The target is a SurA N-terminal domain-containing protein from Microlunatus.

Target sequence: MRPRFPAAPQRRLRLAATTVALLAVGLTAGCGDASPSVAAYVDGTTITSKQLDAAVAGVGSTVQEGQQVSPQAVLDAMVHGVIADHIAAKNNIVVTDAERGAALQGSNLEPLVSVPGAAEVAYDVADQQIVAQKIGPQPYLDQVAQQKVTLNPRYGVLDEQQKLIITDQSGSLAQPASPSPTPTP

Starting nanobody, numbered sequentially along the chain: EVQLVESGGGLVQAGDSLRLSCTASGRTFSFSDMAWFRQAPGKEREFVSVIIRGIGITDYADSVRGRFSISADSAKNTVYLQMNSLKPEDTAVYYCAVSEGLPSGDYPLTEKYDHWGQGTQVTVSS

Predicted starting complex, target first:
């Protein structure tokens, strides 16, 4: 039942993000409450729809028959990866590649590390656990609640405290529901 | 401590649908696995479905694949199991479970999960 992935690990180069952050500033000047190119803003960091699509495709390339990918869950992971980076910076924490490797070892996320697009999601999840372990679970969750996140409305509505997408299905009318329980036979 | 409460069980006829819900109270991380297991009378508890919330992957036991659908509202710490085309063989107590650690590949195994609900009965008559 485990997902199976290629074994070629790739390092996530968080250090290269310092140079990329300078280039992203110019793209946020779009009109409207959400540019079509933006999936979320996290305290001045932009997650683009292209980044989300690549991540969903990458994770999707790892699924086996009967498994499905939720784009909303992938976006949640990417948002919370940025939150973890911000919390780490605020607390003067550096997350090392060795710590990420150790956290992912034996997990069902480990195979994603060798898959373009999916590796980012695996590291985003690992960073949340690593930072939470270093500062304590409750202080971590308290600092998550302090993050400023703006979600593109086409991906849903964000819970104000947890910064997670609300996917409430209780209002759904998806009853396939014209049972003709004809008692013919 | 995390507590899980299932709901939505009941008595239905073969071919009917049911939707189970499970809500976790207390603190969980957004990446925790949430799963459904079931136990029929005289049998061991068996894996039904999982959602790997940290990456949005779902999986199913072969016996339910194509008929059951798992989903989650992570902000509410709630997981759902939509059960369609129910059969008498689906009769069981259904349990929700959550793991506190990073997702692992052993998600069909009961020892992977740290917290369990008390279960909800599903009975499918012919």
């Amino acid at each position: 039942m485990r997902p199976r992935f290629p074994a070629a690990p790739q390092r996530r180069l968080r250090l290269a993000a310092t140079t990329v952050a300078l280039l992203a500033v110019g793209l946020t000047a779009g009109c409207g409450d959400a540019s079509p190119s933006v999936a979320a803003y996290v305290d001045g960091t932009t997650i683009t729809s292209k980044q989300l699509d690549a991540a969903v495709a990458g994770v999707g390339s790892t699924v086996q028959e009967g498994q499905q990918v939720s784009p909303q869950a992938v976006l949640d992971a990417m948002v919370h990866g940025v939150i973890a980076d911000h919390i780490a910076a605020k607390n003067n924490i550096v997350v090392t590649d060795a710590e990420r490797g150790a956290a992912l070892q034996g997990s069902n996320l480990e195979p994603l590390v060798s898959v373009p697009g999916a590796a980012e999601v695996a590291y985003d999840v690992a960073d949340q656990q690593i930072v939470a372990q270093k500062i304590g679970p409750q202080p971590y969750l308290d600092q998550v609640a302090q993050q400023k996140v703006t979600l593109n409305p086409r991906y849903g509505v964000l819970d104000e405290q947890q910064k997670l997408i609300i996917t409430d299905q209780s209002g759904s009318l998806a009853q396939p529901a014209s049972p003709s329980p004809t008692p013919t036979p | 401590e995390v507590q899980l409460v299932e709901s939505g069980g009941g008595l239905v006829q073969a071919g009917d649908s049911l939707r189970l819900s499970c809500t976790a109270s207390g603190r969980t991380f957004s990446f925790s696995d949430m799963a459904w297991f079931r136990q029929a009378p005289g049998k061991e508890r068996e894996f039904v479905s999982v959602i790997i919330r940290g990456i949005g992957i779902t999986d199913y036991a072969d016996s339910v694949r194509g008929r059951f659908s798992i989903s989650a509202d992570s902000a509410k710490n709630t997981v759902y199991l939509q059960m369609n085309s129910l059969k008498p063989e689906d009769t069981a107590v259904y349990y929700c479970a959550v793991s506190e650690g990073l997702p692992s590949g052993d998600y069909p195994l009961t020892e992977k999960y740290d917290h369990w609900g008390q279960g909800t009965q599903v009975t499918v008559s012919s």

No experiment stands behind the structures or binding outcomes described here; all are computed predictions.

Does combining F31L, S104Y and P108E make the nanobody a tighter or a looser binder?

Prediction: Much looser. In the starting design, CDR1's Phe31 rests against the target's Val125, Gln128 and Gln129. In CDR3, Ser104 hydrogen-bonds through backbone to target Asn108, while Pro108 has no lasting contact. The variant cannot be placed reliably, and no single swap can be blamed.

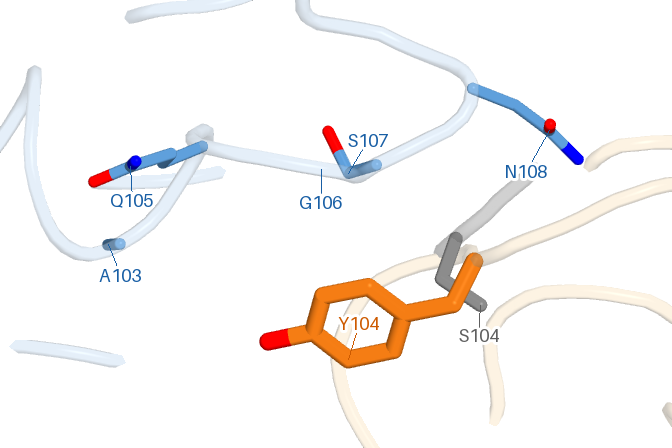
S104Y near target Gly106, Ser107 and Asn108, with the old side chain gray, the new one orange and target residues blue. Only one of the repeated predictions is pictured each time, with dashes for its possible hydrogen bonds; the discussion ignores those that don't recur across predictions.

Should we expect F31N alone to leave binding intact, or change it?

Prediction: Change it, for the worse. No dependable pose emerges. Small, polar asparagine probably cannot replace the broad ring that covers target Val125 and the neighboring glutamines.

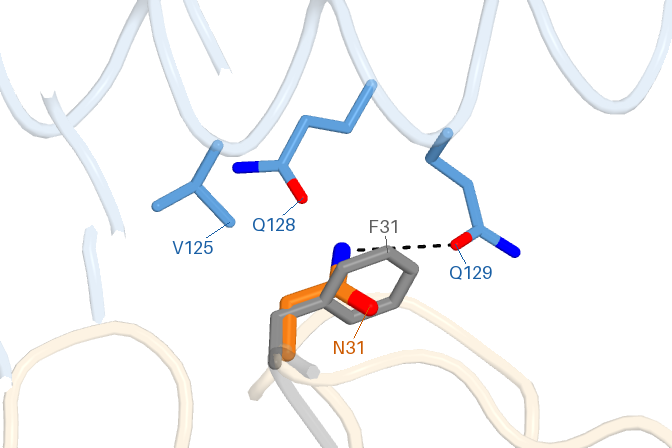
F31N beside target Val125, Gln128 and Gln129.

Would D33P, R53G and D59G together be a step backward?

Prediction: No, more like standing still, though the pose changes. CDR2's Arg53 gives up a glancing touch on target Ala73, and Asp59 loses target Gln67. Position 33 in CDR1 has no steady partner before or after. The starting design stays the working design.

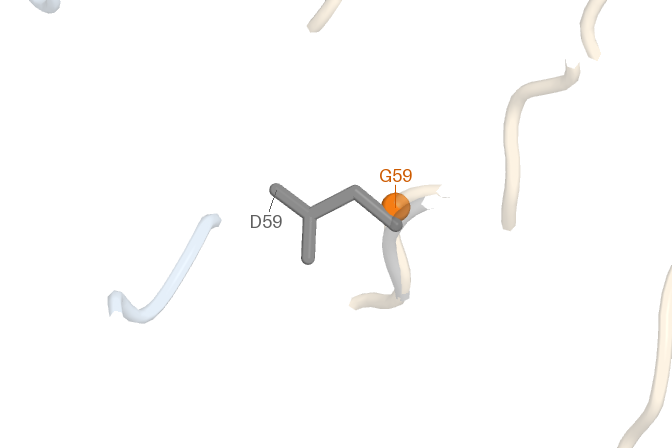
D59G, with the old binder laid onto the new pose and no target residue near enough to draw.

With R27N, L102R and S104A, would the complex be more or less stable?

Prediction: Less stable, with no trustworthy pose. Originally, CDR1's Arg27 leans on target Leu141, CDR3's Leu102 meets Ala103 and Gln129, and Ser104 bonds to Asn108. A charge at the nonpolar position 102 may be costly, but the swaps are not separated.

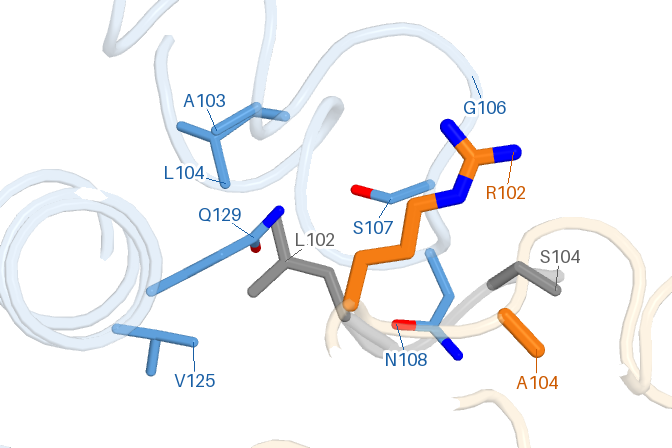
L102R and S104A near target Ala103, Asn108 and Gln129.

At a best estimate, does G54N strengthen, weaken or preserve binding?

Prediction: Weakens it. Gly54 in CDR2 just grazes the target's Ala77, Val121 and Val125, and the variant finds no convincing pose. Asparagine may be too large for this nonpolar nook.

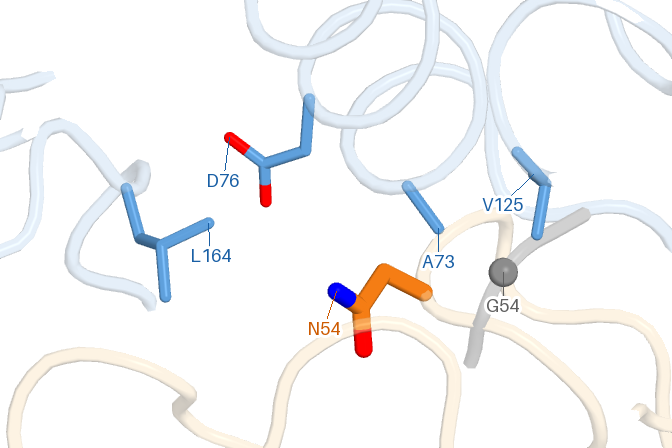
G54N laid onto the earlier pose, near target Ala73, Asp76 and Val125.

Is the S30G variant a tighter or a looser binder than the working design?

Prediction: Looser, and its placement is uncertain. CDR1's Ser30 hydrogen-bonds to target Gln128 and lies against Leu164. Glycine removes the side chain and adds flexibility, either of which could unsettle the loop beside Phe31.

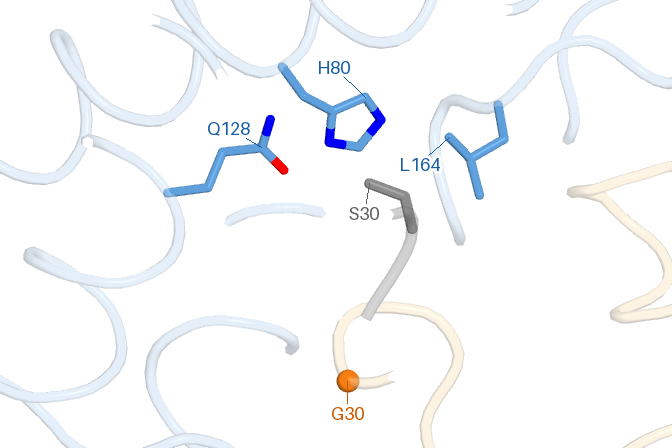
S30G laid onto the earlier pose, near target His80, Gln128 and Leu164.

Should we expect F29Y to change binding?

Prediction: Yes, for the better. CDR1's Phe29 lies on target Ala132, Pro137 and Leu141, whereas tyrosine turns to Gln129, a polar neighbor that may suit its hydroxylated ring.

Elsewhere, binder Asp33 gains a hydrogen bond to target Asn108, Leu102 reaches Ala126, and Gly105 bonds backbone to backbone with Gly106. Binder Pro103 loses target Leu109, and Ser104 loses its bond to Asn108, so the benefit may come from a wider resettling. F29Y enters the working design.

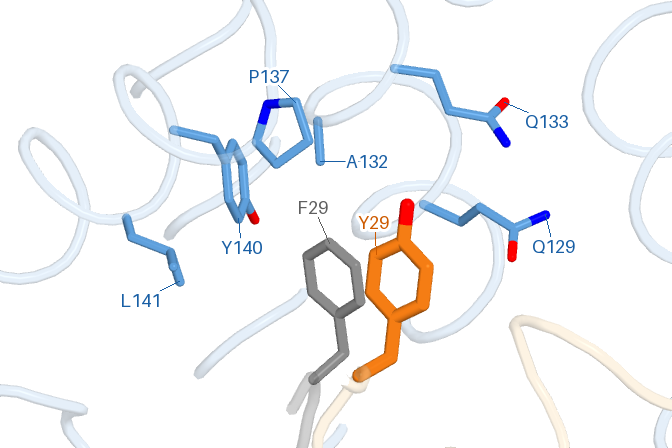
F29Y among target Gln129, Ala132, Pro137 and Leu141.

Would G54S, I57V and L102I together be a step backward?

Prediction: No, a step forward. Ser54 turns glycine's faint touches into real contact with target Leu109 and Val125, perhaps fitting where asparagine is too big. In CDR2, the shorter Val57 keeps target Val63 and Gln67 and exchanges Val59 for Val69. Ile102 trades target Ala103 and Leu109 for packing on Val125 and Gln129, keeping Ala126 and a backbone hydrogen bond to Gln129.

Binder Ile55 and Arg65 lose target Leu112 and Gly66, respectively. All three swaps are carried forward and share the credit.

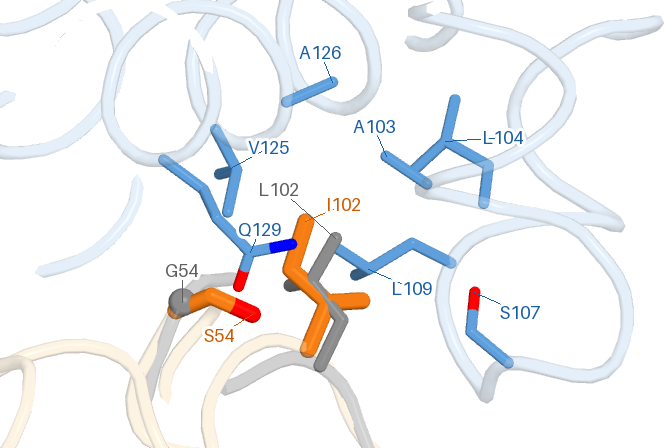
L102I and G54S near target Leu109, Val125, Ala126 and Gln129.

With S99K, would the complex be more or less stable?

Prediction: About equally stable. Neither serine nor lysine holds a target contact at this CDR3 position. Binder Pro103 gains packing on target Asn108 and Leu109, while Ile102 loses Val125. The working design keeps serine.

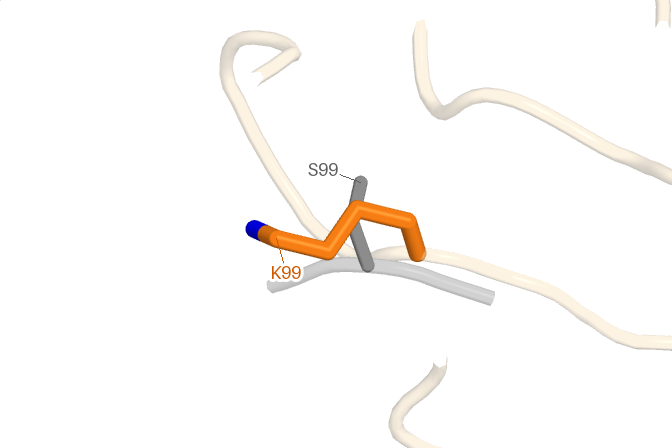
S99K, with no target residue near enough to draw.

Do F31L, D33P and I102L together strengthen, weaken or preserve binding?

Prediction: Weaken it greatly, leaving no reliable pose. The swaps alter Phe31 and Ile102, which share target Val125 and Gln129, and Asp33, now only brushing Asn108. Leucine at 102 and proline at 33 are both tolerated in earlier settings, so suspicion falls on F31L, without proof.

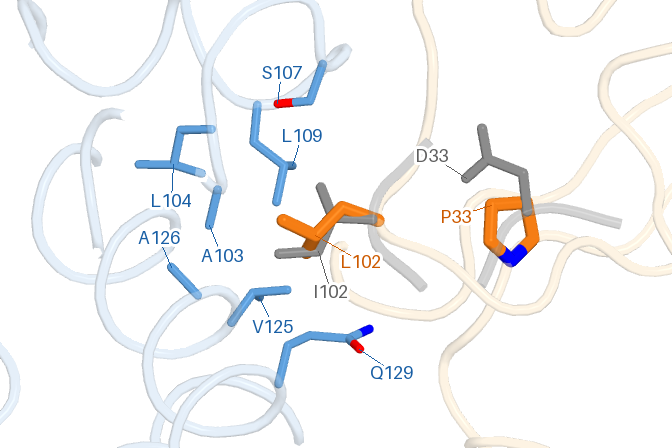
I102L and D33P, with target Ala103, Val125, Ala126 and Gln129.

Does Y29H give a tighter or a looser binder?

Prediction: Neither; it roughly matches the working design. Tyr29, now resting on target Ala132, gives way to a smaller ring that only skims Gln129 and Ala132. Close packing here seems dispensable, and tyrosine stays.

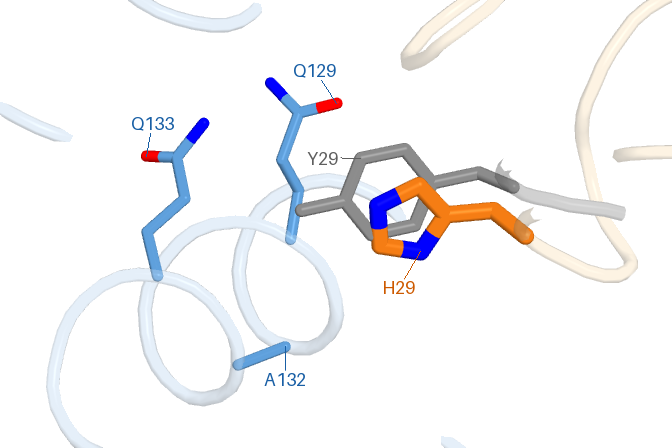
Y29H beside target Gln129, Ala132 and Gln133.

Should we expect V57L to leave binding intact, or change it?

Prediction: Leave it intact. Leucine keeps target Val63 and Gln67 but lets go of Val69. This site appears to accept several branched aliphatic side chains. Valine is retained.

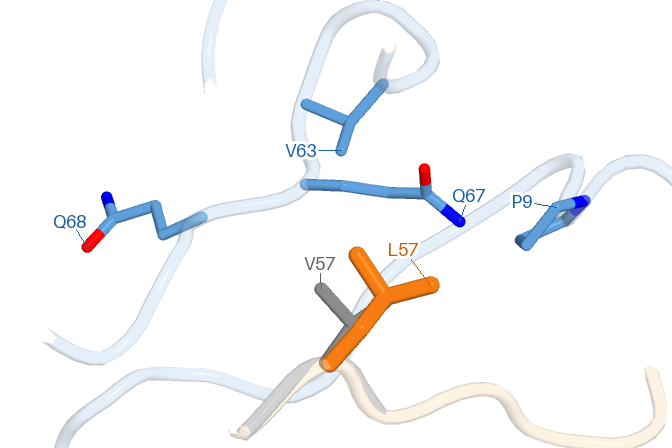
V57L near target Val63, Gln67 and Gln68, with the old binder laid onto the new pose.

Would D33F be a step backward?

Prediction: Yes, binding worsens sharply. Aspartate's light touch on target Asn108 disappears, and phenylalanine finds no steady partner. Binder Ile55 loses target Val59, although Arg27 gains Leu141 and a salt bridge to Asp142, and Tyr29 reaches Pro137. These contacts do not explain so large a drop. Since proline is tolerated in an earlier combination, bulk may matter more than lost charge.

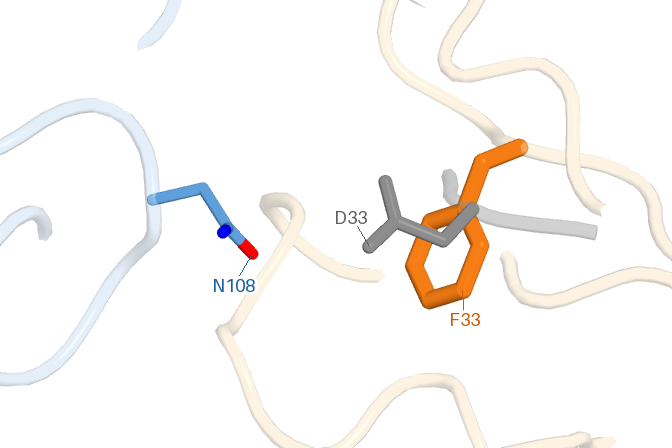
D33F beside target Asn108.

With V57Y, would the complex be more or less stable?

Prediction: Far less stable. The pose changes, taking position 57 from target Val63, Gln67 and Val69 over to Leu141, Gln162 and Leu164. The ring is probably too large for a site that takes valine, leucine or isoleucine.

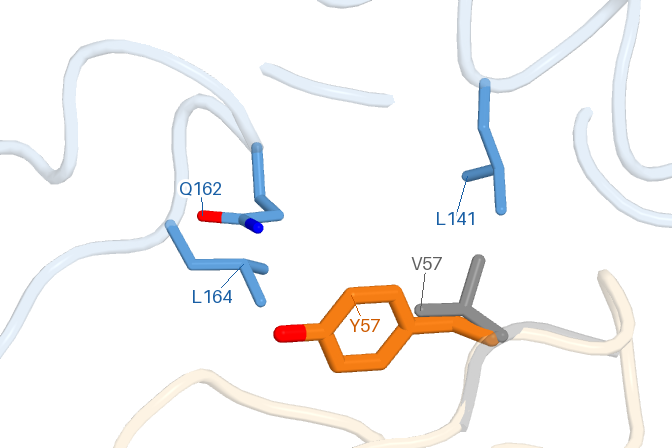
V57Y near target Leu141, Gln162 and Leu164, with the old binder laid onto the new pose.

At a best estimate, does I52R strengthen, weaken or preserve binding?

Prediction: Strengthens it. CDR2's Ile52 simply rests against target Asn108. Arginine keeps that contact and adds a hydrogen bond to the residue's backbone, while binder Pro103 also settles against Asn108. A long hydrogen-bond donor seems well suited to this target loop. I52R joins the working design.

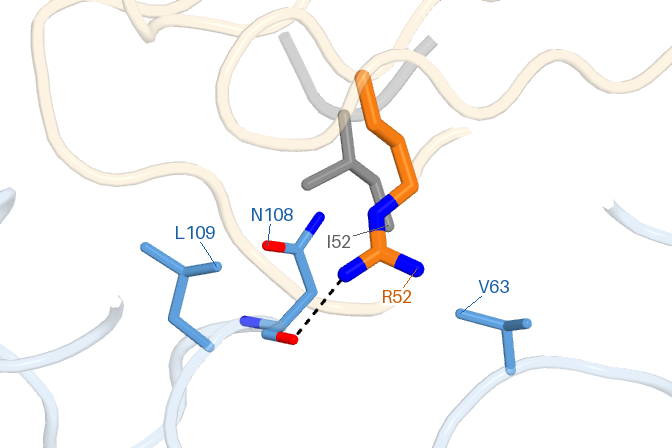
I52R near target Val63, Asn108 and Leu109.

Do F31L, I102M and G105S together make a tighter or a looser binder?

Prediction: Much looser, with no dependable pose. In the working design, Phe31 covers target Val125, Gln128 and Gln129, while Ile102 spans Ala103, Leu104, Val125, Ala126 and Gln129. CDR3's Gly105 skims the target loop from Gly106 to Asn108. Every variant containing F31L fares badly, although that swap is never tested alone.

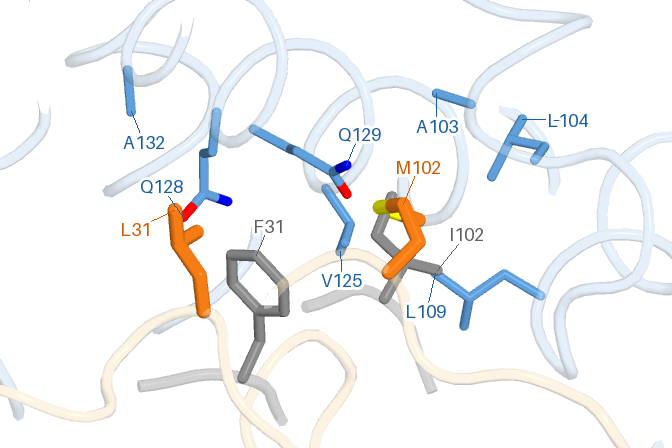
I102M and F31L around target Leu104, Val125, Gln128 and Gln129.

The best design overall carries F29Y, I52R, G54S, I57V and L102I. It is predicted to bind far better than the start, through a confidently modelled interface.

Final sequence: EVQLVESGGGLVQAGDSLRLSCTASGRTYSFSDMAWFRQAPGKEREFVSVIRRSIGVTDYADSVRGRFSISADSAKNTVYLQMNSLKPEDTAVYYCAVSEGIPSGDYPLTEKYDHWGQGTQVTVSS

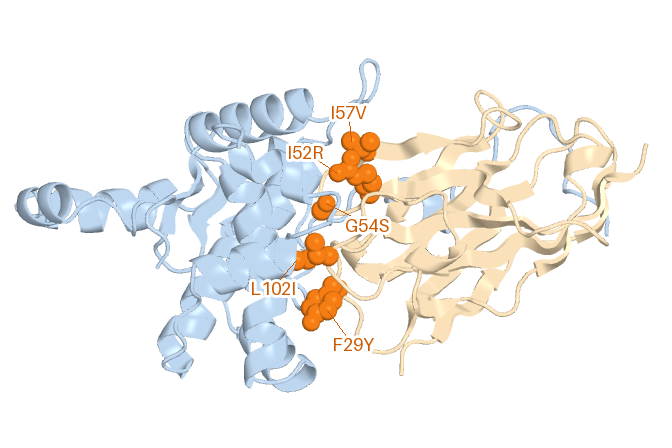
The final complex, with the target pale blue, the binder pale orange and the changed side chains as orange spheres.

The predictions favor a binder that covers the target helix from Val125 to Gln129 with an aromatic ring at position 31 and a branched nonpolar side chain at 102. Beside them, they favor keeping Ser30 and placing a polar ring, tyrosine or histidine, at 29.

At target Asn108, they favor hydrogen bonds, supplied in the final model by binder Arg52 and Asp33 and by backbone links from Pro103 and Ser104. Position 54 suits a small residue near target Leu109, and 57 a modest aliphatic one against Gln67 and Val69. Binder Ile55 also holds target Val59 and Ser70, and framework Ala75 meets Asp159 and Gln162, though neither is varied here.

The predictions argue against giving up the ring at 31, using glycine at 30 or asparagine at 54, and placing bulky aromatics at 33 or 57.